# Designing a nanobody against serine acetyltransferase

This site on serine acetyltransferase asks a binder to handle several kinds of chemistry at once. A charged helix end lies beside loops that mix histidines and amides with phenylalanines and prolines, so covering the nonpolar surface also means finding partners for polar groups that lose their water. All structures and binding effects here come from computation, not experiment.

Target sequence: MIKTKEELKYFLEEDRKELGVKRKYPRIFGDEIWKYEIILRHREYHQNQNTGVYHKIMKNIFSLLHHKMSVKLGIQISPNVCDAGLHINHYGLLIVSEKAKIGKNFNVHQGVNIGVNIDPDKAPVIGNNVFVGPGVKIYGDVVIADNIAIAAGSVVTKSFLEPNITIGGVPARILNKNKGNPFA

Starting nanobody: EVQVVESGGGLVQPGGSLRLSCAASGFSSSFSIGRIGWYRQAPGNQHERVAIINSGGYTNYPDSVKGRFTISRDNAKNTGYLQMNSLKSEDTAVYYCATMIESGSGYDGFYWGQGTQVTVSS

Co-folded model of the target and the binder:
């Protein structure tokens, strides 16, 4: 959770590094994914401040920008869901529930839904260094351990507590033990 | 068909060096190489990530190999490299390369090689 300027700087830098960008600033045209993540992190920072007219104004500005970019890119990720090092690979439909909790260096592709199922208060908890292939659906009260790779098109409806594995299928099952996300 | 092929493994004395290569082929020119990573597994041990390099050239290493192993890439050749220096007996393992193949159309996938044996004899 981003509460200080130092934490904001840390999140912005880790996101930039995970995206593989060496430039300090995004281009005027292009870099839409990186711009989205910059806006998201500033919204998180200002939204997490409970005092001061300045932060309320800035929260509203970044919330508007966040909404516009979300519609433009088809990406819905709420503030305070993803830890540092967020790696969104492509724009396109990507929807993550505000109730989800996702660890560091999350690597996610287009066509992914991460959300509640029947119980609106129970959303996925995803560890560090998880890779999510295109079109994956993760629903409900599930826990995904660290360094798991989730194969494209999978439907994940149960927990996978063993780290460093590859899972996939409809419904998802273990495909490879001891060969998880190599890119964490 | 996409192929990922490791090479450069072998037998080496403690303190020696090896350079592993990871060549990716069998995909159209509209695809590119994204992240490249190296894993290793010794008998009776779990897999260990030993190096990763992303498309921007950022690298990461676990403490067990930091300062001794260096990952690099040559994008023109679709090839990654792992330079292993100051090898120790505990570095004996099968080394696997994983390569992400990225399309401009938004489909990305990763592919493992078959592995190459590295043996550091005492």
């Amino acid at each position: 959770m981003i509460k200080t300027k130092e934490e904001l700087k840390y999140f912005l830098e880790e996101d930039r590094k995970e995206l593989g960008v060496k430039r300090k600033y995004p281009r005027i045209f292009g870099d839409e994914i990186w711009k989205y993540e910059i806006i998201l992190r500033h919204r998180e920072y200002h939204q997490n401040q409970n005092t001061g007219v300045y932060h309320k104004i800035m929260k509203n500005i970044f919330s508007l920008l966040h909404h516009k970019m979300s519609v433009k890119l088809g990406i819905q990720i709420s503030p305070n869901v993803c830890d540092a090092g967020l790696h969104i690979n492509h724009y396109g439909l990507l929807i993550v529930s505000e109730k989800a909790k996702i660890g560091k260096n999350f690597n996610v592709h287009q066509g992914v839904n991460i959300g509640v199922n029947i119980d609106p208060d129970k959303a996925p908890v995803i560890g560090n260094n998880v890779f999510v292939g295109p079109g994956v659906k993760i629903y409900g009260d599930v826990v995904i351990a660290d360094n798991i790779a989730i194969a494209a098109g999978s439907v994940v409806t149960k927990s996978f507590l063993e780290p460093n594995i590859t899972i996939g299928g409809v419904p998802a099952r273990i495909l490879n033990k001891n060969k998880g996300n190599p890119f964490a | 068909e996409v192929q990922v092929v490791e090479s450069g493994g072998g037998l080496v004395q403690p303190g020696g060096s090896l350079r592993l290569s990871c060549a990716a082929s069998g995909f159209s020119s509209s695809f590119s190489i994204g992240r490249i990573g190296w894993y290793r597994q010794a008998p009776g041990n779990q897999h260990e990530r030993v190096a990763i390099i992303n498309s921007g050239g950022y690298t990461n290493y676990p403490d067990s190999v930091k300062g001794r192993f260096t990952i690099s890439r040559d994008n023109a050749k679709n090839t990654g490299y792992l330079q292993m220096n100051s090898l120790k007996s505990e570095d004996t393992a099968v080394y696997y390369c994983a390569t992400m193949i990225e399309s401009g159309s938004g489909y990305d996938g990763f592919y493992w090689g078959q592995g190459t044996q590295v043996t550091v004899s005492s």

Numbering is sequential along each chain and follows no antibody scheme. Each design is compared with the parent sequence, the best one up to that point.

## The polar rim and the central patch

N54S+D108E underperforms in silico. In the parent, N54 of CDR2 hydrogen-bonds to the backbone of target K17, while D108 of CDR3 rests against target H109 and hydrogen-bonds to it. The mutant cannot be placed reliably on the target, so its contacts are unknown. Both mutations change side-chain length, and either could spoil the geometry of a hydrogen bond.

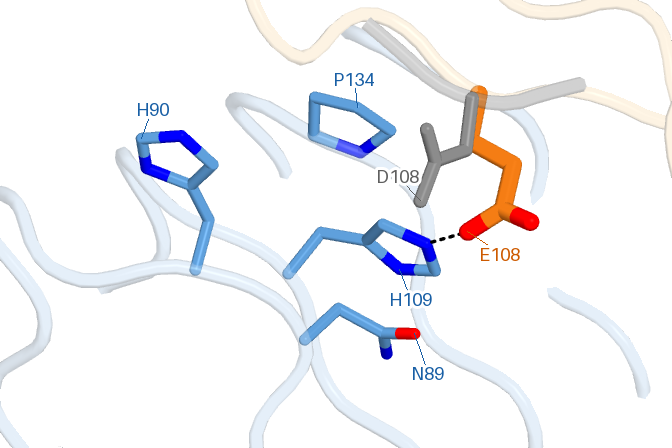
D108E, with the old side chain in gray, the new one in orange, and target N89, H90, H109 and P134 in blue. In every panel, a dashed line is a polar contact in that particular model; only those that persist from model to model count as bonds in the text.

R35F+M100L is predicted to be harmful. R35 in CDR1 forms a salt bridge with target E18, hydrogen-bonds to the E18 backbone and to H87, and lies against F183. M100 in CDR3 covers target F131 and F183. No dependable complex emerges for the mutant. Phenylalanine cannot supply arginine's charge or hydrogen bonds, a plausible cause, although the leucine may contribute.

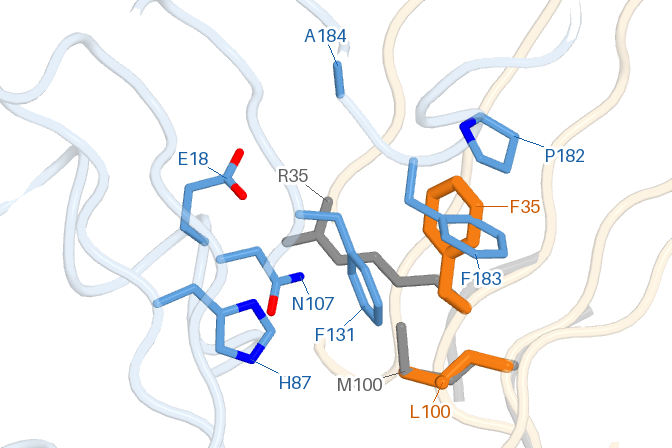
R35F+M100L laid onto the parent's pose, near target E18, H87, F131 and F183.

I36T+G106E is predicted to be harmless but no improvement, so the parent stays. CDR1 residue 36 only grazes target F183 in either form. In CDR3, the backbone hydrogen bond from G106 to target Q110 disappears and the glutamate finds no lasting partner. Neighboring S105 gains contact with target H90, which may offset the loss.

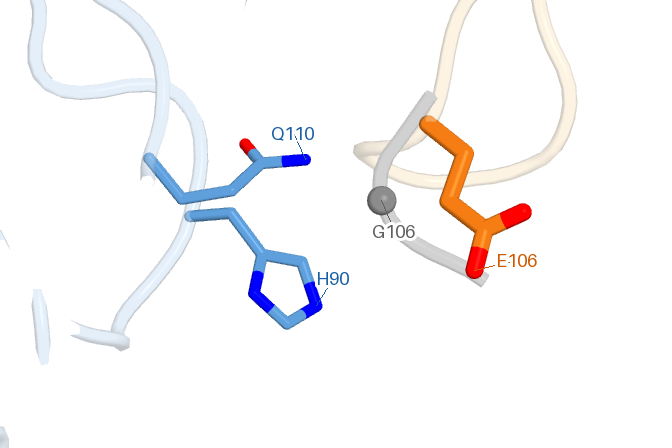
G106E beside target H90 and Q110.

## The helix end and the phenylalanine patch

Y58N+M100F comes out behind in the prediction. Y58 in CDR2 spreads across target K17, G20, V21 and K22, with hydrogen bonds to R16 and the V21 backbone. The mutant has no trustworthy placement. Asparagine may cover too little of the helix end, or a rigid ring at binder position 100 may fit the target's phenylalanines less well than flexible methionine.

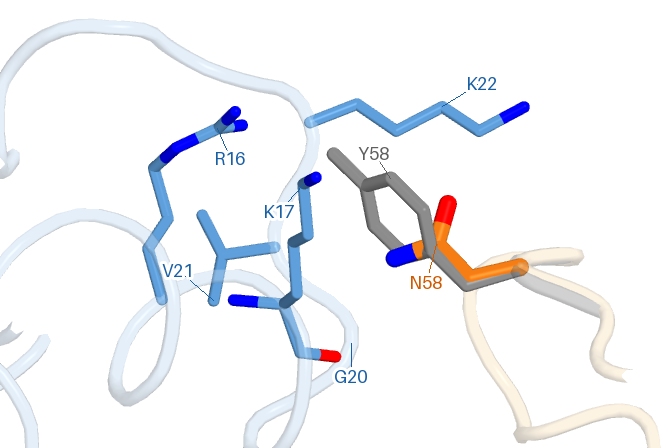
Y58N superimposed on the parent's pose, with target R16, K17, G20, V21 and K22.

Y58W+G106E+F110I outperforms the parent in silico by a wide margin and becomes the parent sequence. W58 gives up the tyrosine's hydrogen bonds and lies on target K17 and G20, while E106 again has no stable partner. In CDR3, I110 keeps the contacts with target F131 and F183 but trades A149 for P182. Elsewhere, binder G56 gains a backbone-to-backbone hydrogen bond with target G20, binder D108 bonds to target Q110, and binder R49 leaves target A184.

Since G106E brings no gain when paired with I36T, the other two mutations are the likelier contributors. A broader ring at one end and a smaller side chain at the other may let both loops seat better, but neither change is tested alone.

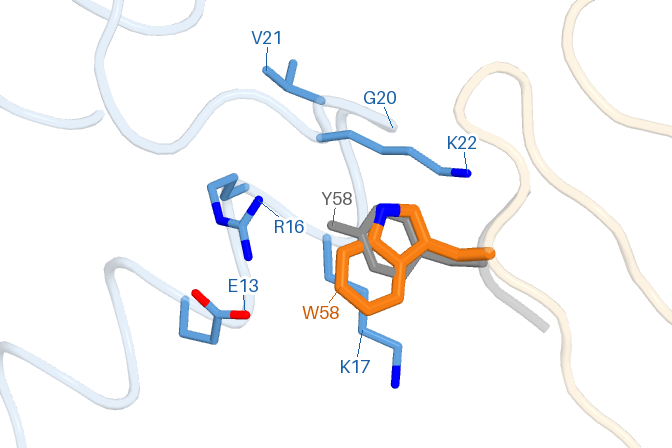
Y58W with target R16, K17, G20, V21 and K22.

## Around the target's C-terminal tail and histidines

G37V+A98F is predicted to be very harmful. G37 in CDR1 just reaches target F183, and A98 at the base of CDR3 sits against target P182. The mutant yields no credible complex. These small residues probably leave room for the target's tail, which added bulk would crowd out.

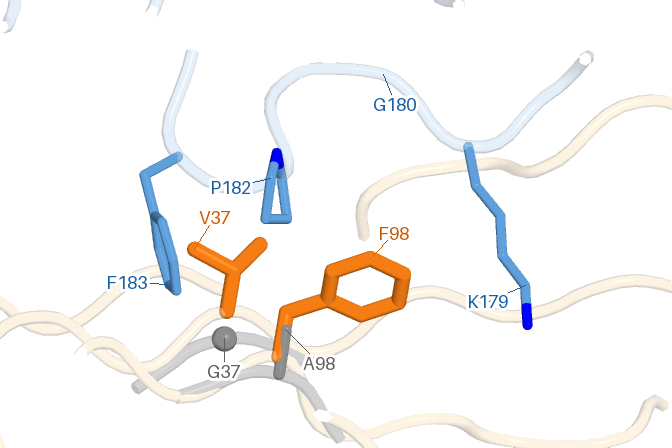
G37V+A98F laid onto the parent's pose, beside target K179, G180, P182 and F183.

I36F+E102T comes out ahead in the prediction, and both mutations are carried forward. F36 remains at the fringe of target F183. In CDR3, E102 hydrogen-bonds to target H87 and leans on N89, whereas threonine only brushes N89 and H109. Meanwhile, binder A98 gains contact with target F183, and binder M100 with target H109. The mutated residues' own contacts do not explain the gain, which may reflect closer packing nearby.

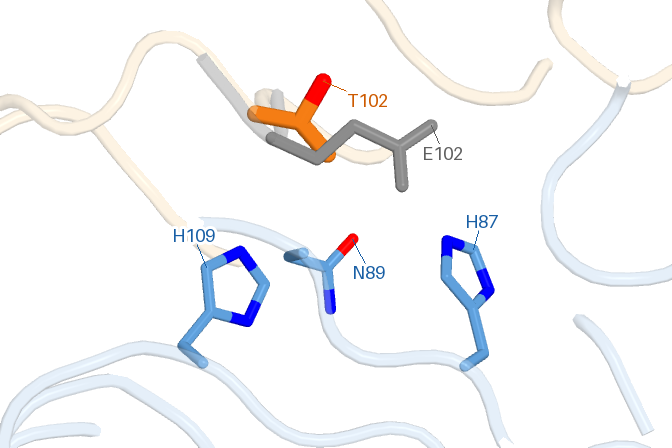
E102T near target H87, N89 and H109.

With M100L+I110F, the design falls far behind in the prediction. L100 still meets target F131 and F183 but lacks methionine's contact with H109, while F110 adds target A149 to the isoleucine's contacts. The rest of CDR3 changes partners: S105 and Y107 gain contacts, but I101 and D108 lose their hydrogen bonds to target H109 and Q110, respectively. Binder W58 also leaves target K22. Both mutations preserve hydrophobicity, which suggests that shape matters here too.

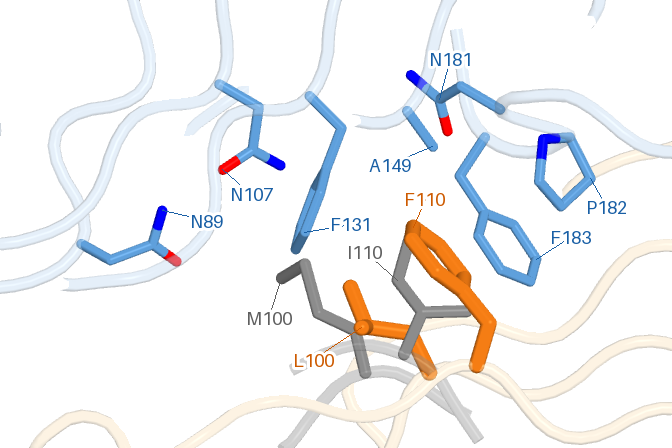
M100L+I110F with target F131, A149, P182 and F183.

## CDR2 and the base of CDR3

W58Q+A98Y underperforms severely in silico. The parent's W58 covers target K17, G20 and K22, and its A98 fits against target P182 and F183. The mutant's position on the target is unresolved. As in earlier designs, removing the ring at 58 may sacrifice coverage and adding one at 98 may obstruct the tail, but their shares cannot be separated.

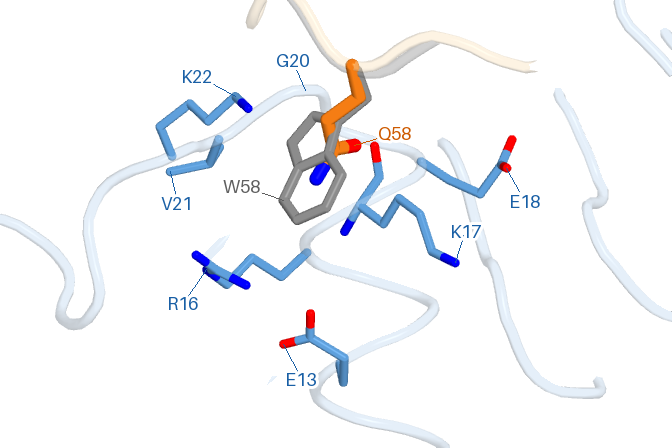
W58Q superimposed on the parent's pose, near target R16, K17, G20 and K22.

S55G+G56P+I110R is predicted to be strongly harmful. In the parent, S55 skims target L19 and G20, G56 bonds to the G20 backbone, and I110 nestles among target F131, P182 and F183. No reliable arrangement is found for the mutant. Proline restricts the backbone and lacks an amide hydrogen, so it could distort CDR2, while arginine would bring a charge into a nonpolar patch.

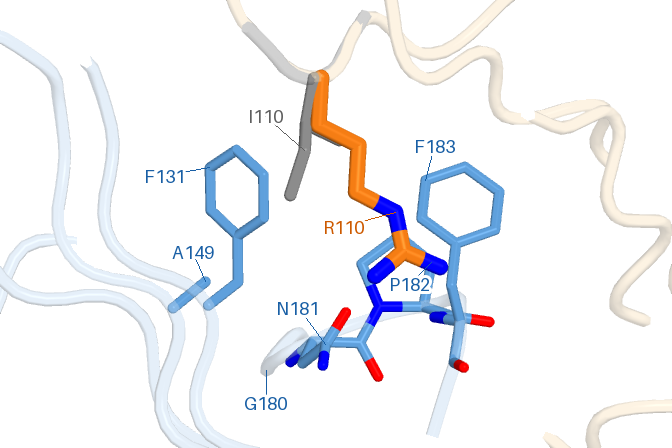
I110R laid onto the parent's pose, among target F131, A149, P182 and F183.

## The contacts at target E18, H87 and H109

R35H+I101N+G109Q comes out far behind in the prediction. H35 still touches target F183 but loses the salt bridge and hydrogen bonds to E18 and H87. In CDR3, residue 101 loses its backbone hydrogen bond to target H109. Q109 gains contact with target H109 and P134, while binder M100 and D108 stop resting on H109 and binder W58 leaves target K22. Histidine, shorter and mostly neutral, seems a poor substitute for arginine.

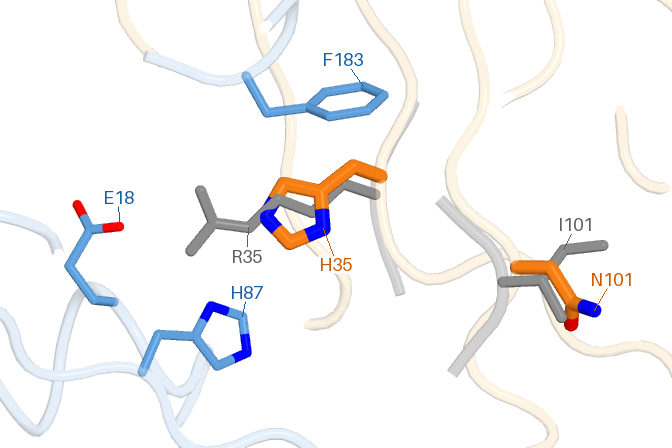
R35H+I101N with target E18, H87 and F183.

R35D+I101T also underperforms badly in silico. D35 retains only the contact with target F183 and puts a negative charge where target E18 had a positive partner. T101 loses the backbone bond to target H109, and binder W58 and M100 lose contact with target G20 and H109, respectively. Every design that replaces R35 does worse, which implicates its polar network, though each carries other mutations.

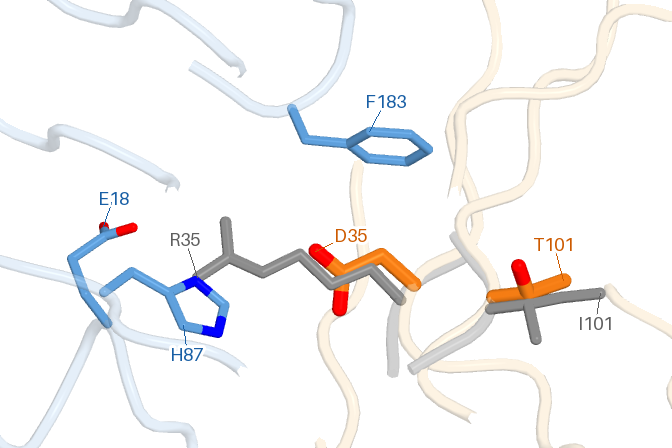
R35D+I101T with target E18, H87 and F183.

## CDR3 across the target's loops

A98S+M100E is predicted to be highly harmful. In the parent, A98 meets target P182 and F183, and M100 spans target H109, F131 and F183. The mutant has no well-defined binding mode. Both mutations add polarity against a largely nonpolar surface, and stripping water from a glutamate is probably especially costly.

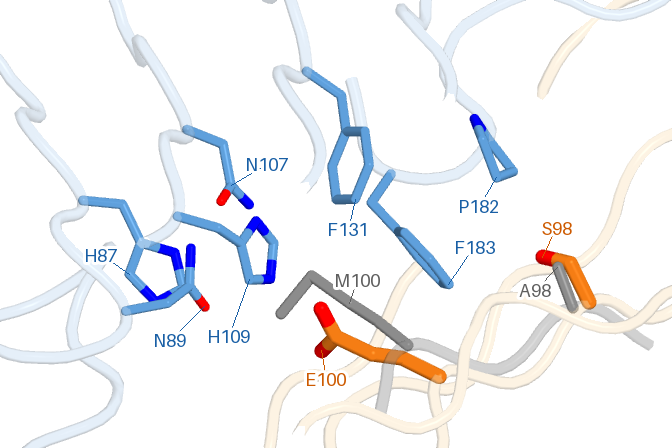
A98S+M100E near target H109, F131, P182 and F183.

G34S+T102K outperforms the parent in silico and replaces it. CDR1 residue 34 has no persistent target contact before or after. K102 hydrogen-bonds to the backbone of target N89, a residue that threonine only brushes. Binder W58 gains contact with target R16, and the backbone of binder S105 bonds to target Q110. Binder M100 exchanges target H109 for N107.

Lysine's reach may account for the gain, though an indirect effect of serine is possible. The backbone bond from binder I101 to target H109 is lost here too, which further suggests that replacing R35 is the main problem in the designs mutated at both 35 and 101.

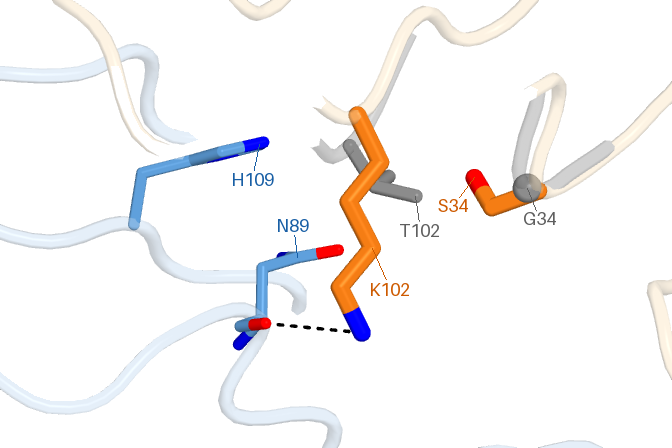
G34S+T102K with target N89 and H109.

F36M+I110F comes out far behind in the prediction. Residue 36 stays marginal to target F183, and F110 again adds target A149. Binder Y107 gains contact with target P134 and A152, but binder W58 loses target V21, binder M100 loses target N107, and binder D108 loses its hydrogen bond to target Q110. That bond appears in the design that introduces I110 and vanishes in both that restore phenylalanine, so the larger ring may shift CDR3 unfavorably.

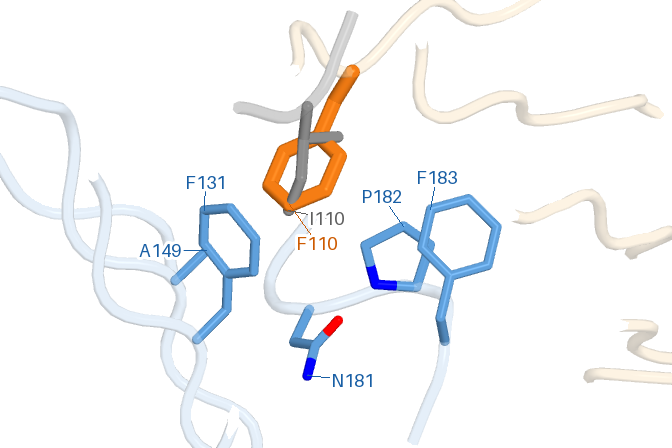
I110F among target F131, A149, P182 and F183.

## The whole interface

The best design carries G34S+I36F+Y58W+E102K+G106E+F110I. It comes out far ahead of the starting nanobody in the prediction, with a confidently modelled interface.

Final sequence: EVQVVESGGGLVQPGGSLRLSCAASGFSSSFSISRFGWYRQAPGNQHERVAIINSGGWTNYPDSVKGRFTISRDNAKNTGYLQMNSLKSEDTAVYYCATMIKSGSEYDGIYWGQGTQVTVSS

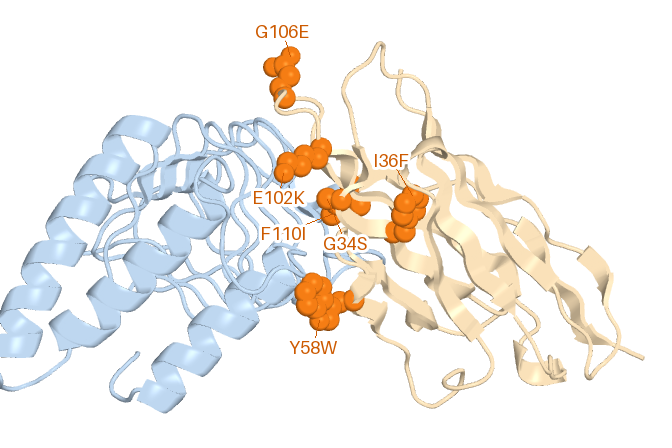
The final complex, with the target in pale blue, the binder in pale orange and the side chains that differ from the start as orange spheres.

Because mutations arrive in groups, preferences at single positions are inferences. The predictions favor a closely fitted nonpolar center over target F131, P182 and F183: small G37 and A98, flexible M100 and branched I110, supported by binder Y39, I52 and W112. Around it, they favor arginine at binder position 35 for target E18 and H87, and a broad aromatic ring at 58 across the helix end. Binder N54, G56 and K102 supply hydrogen bonds to the target's backbone, and binder D108 one to target Q110.

The predictions disfavor replacing the binder's R35, removing the ring at 58, adding bulk at 37 or 98, introducing proline at 56, and placing a charge or an aromatic ring at 100 or 110.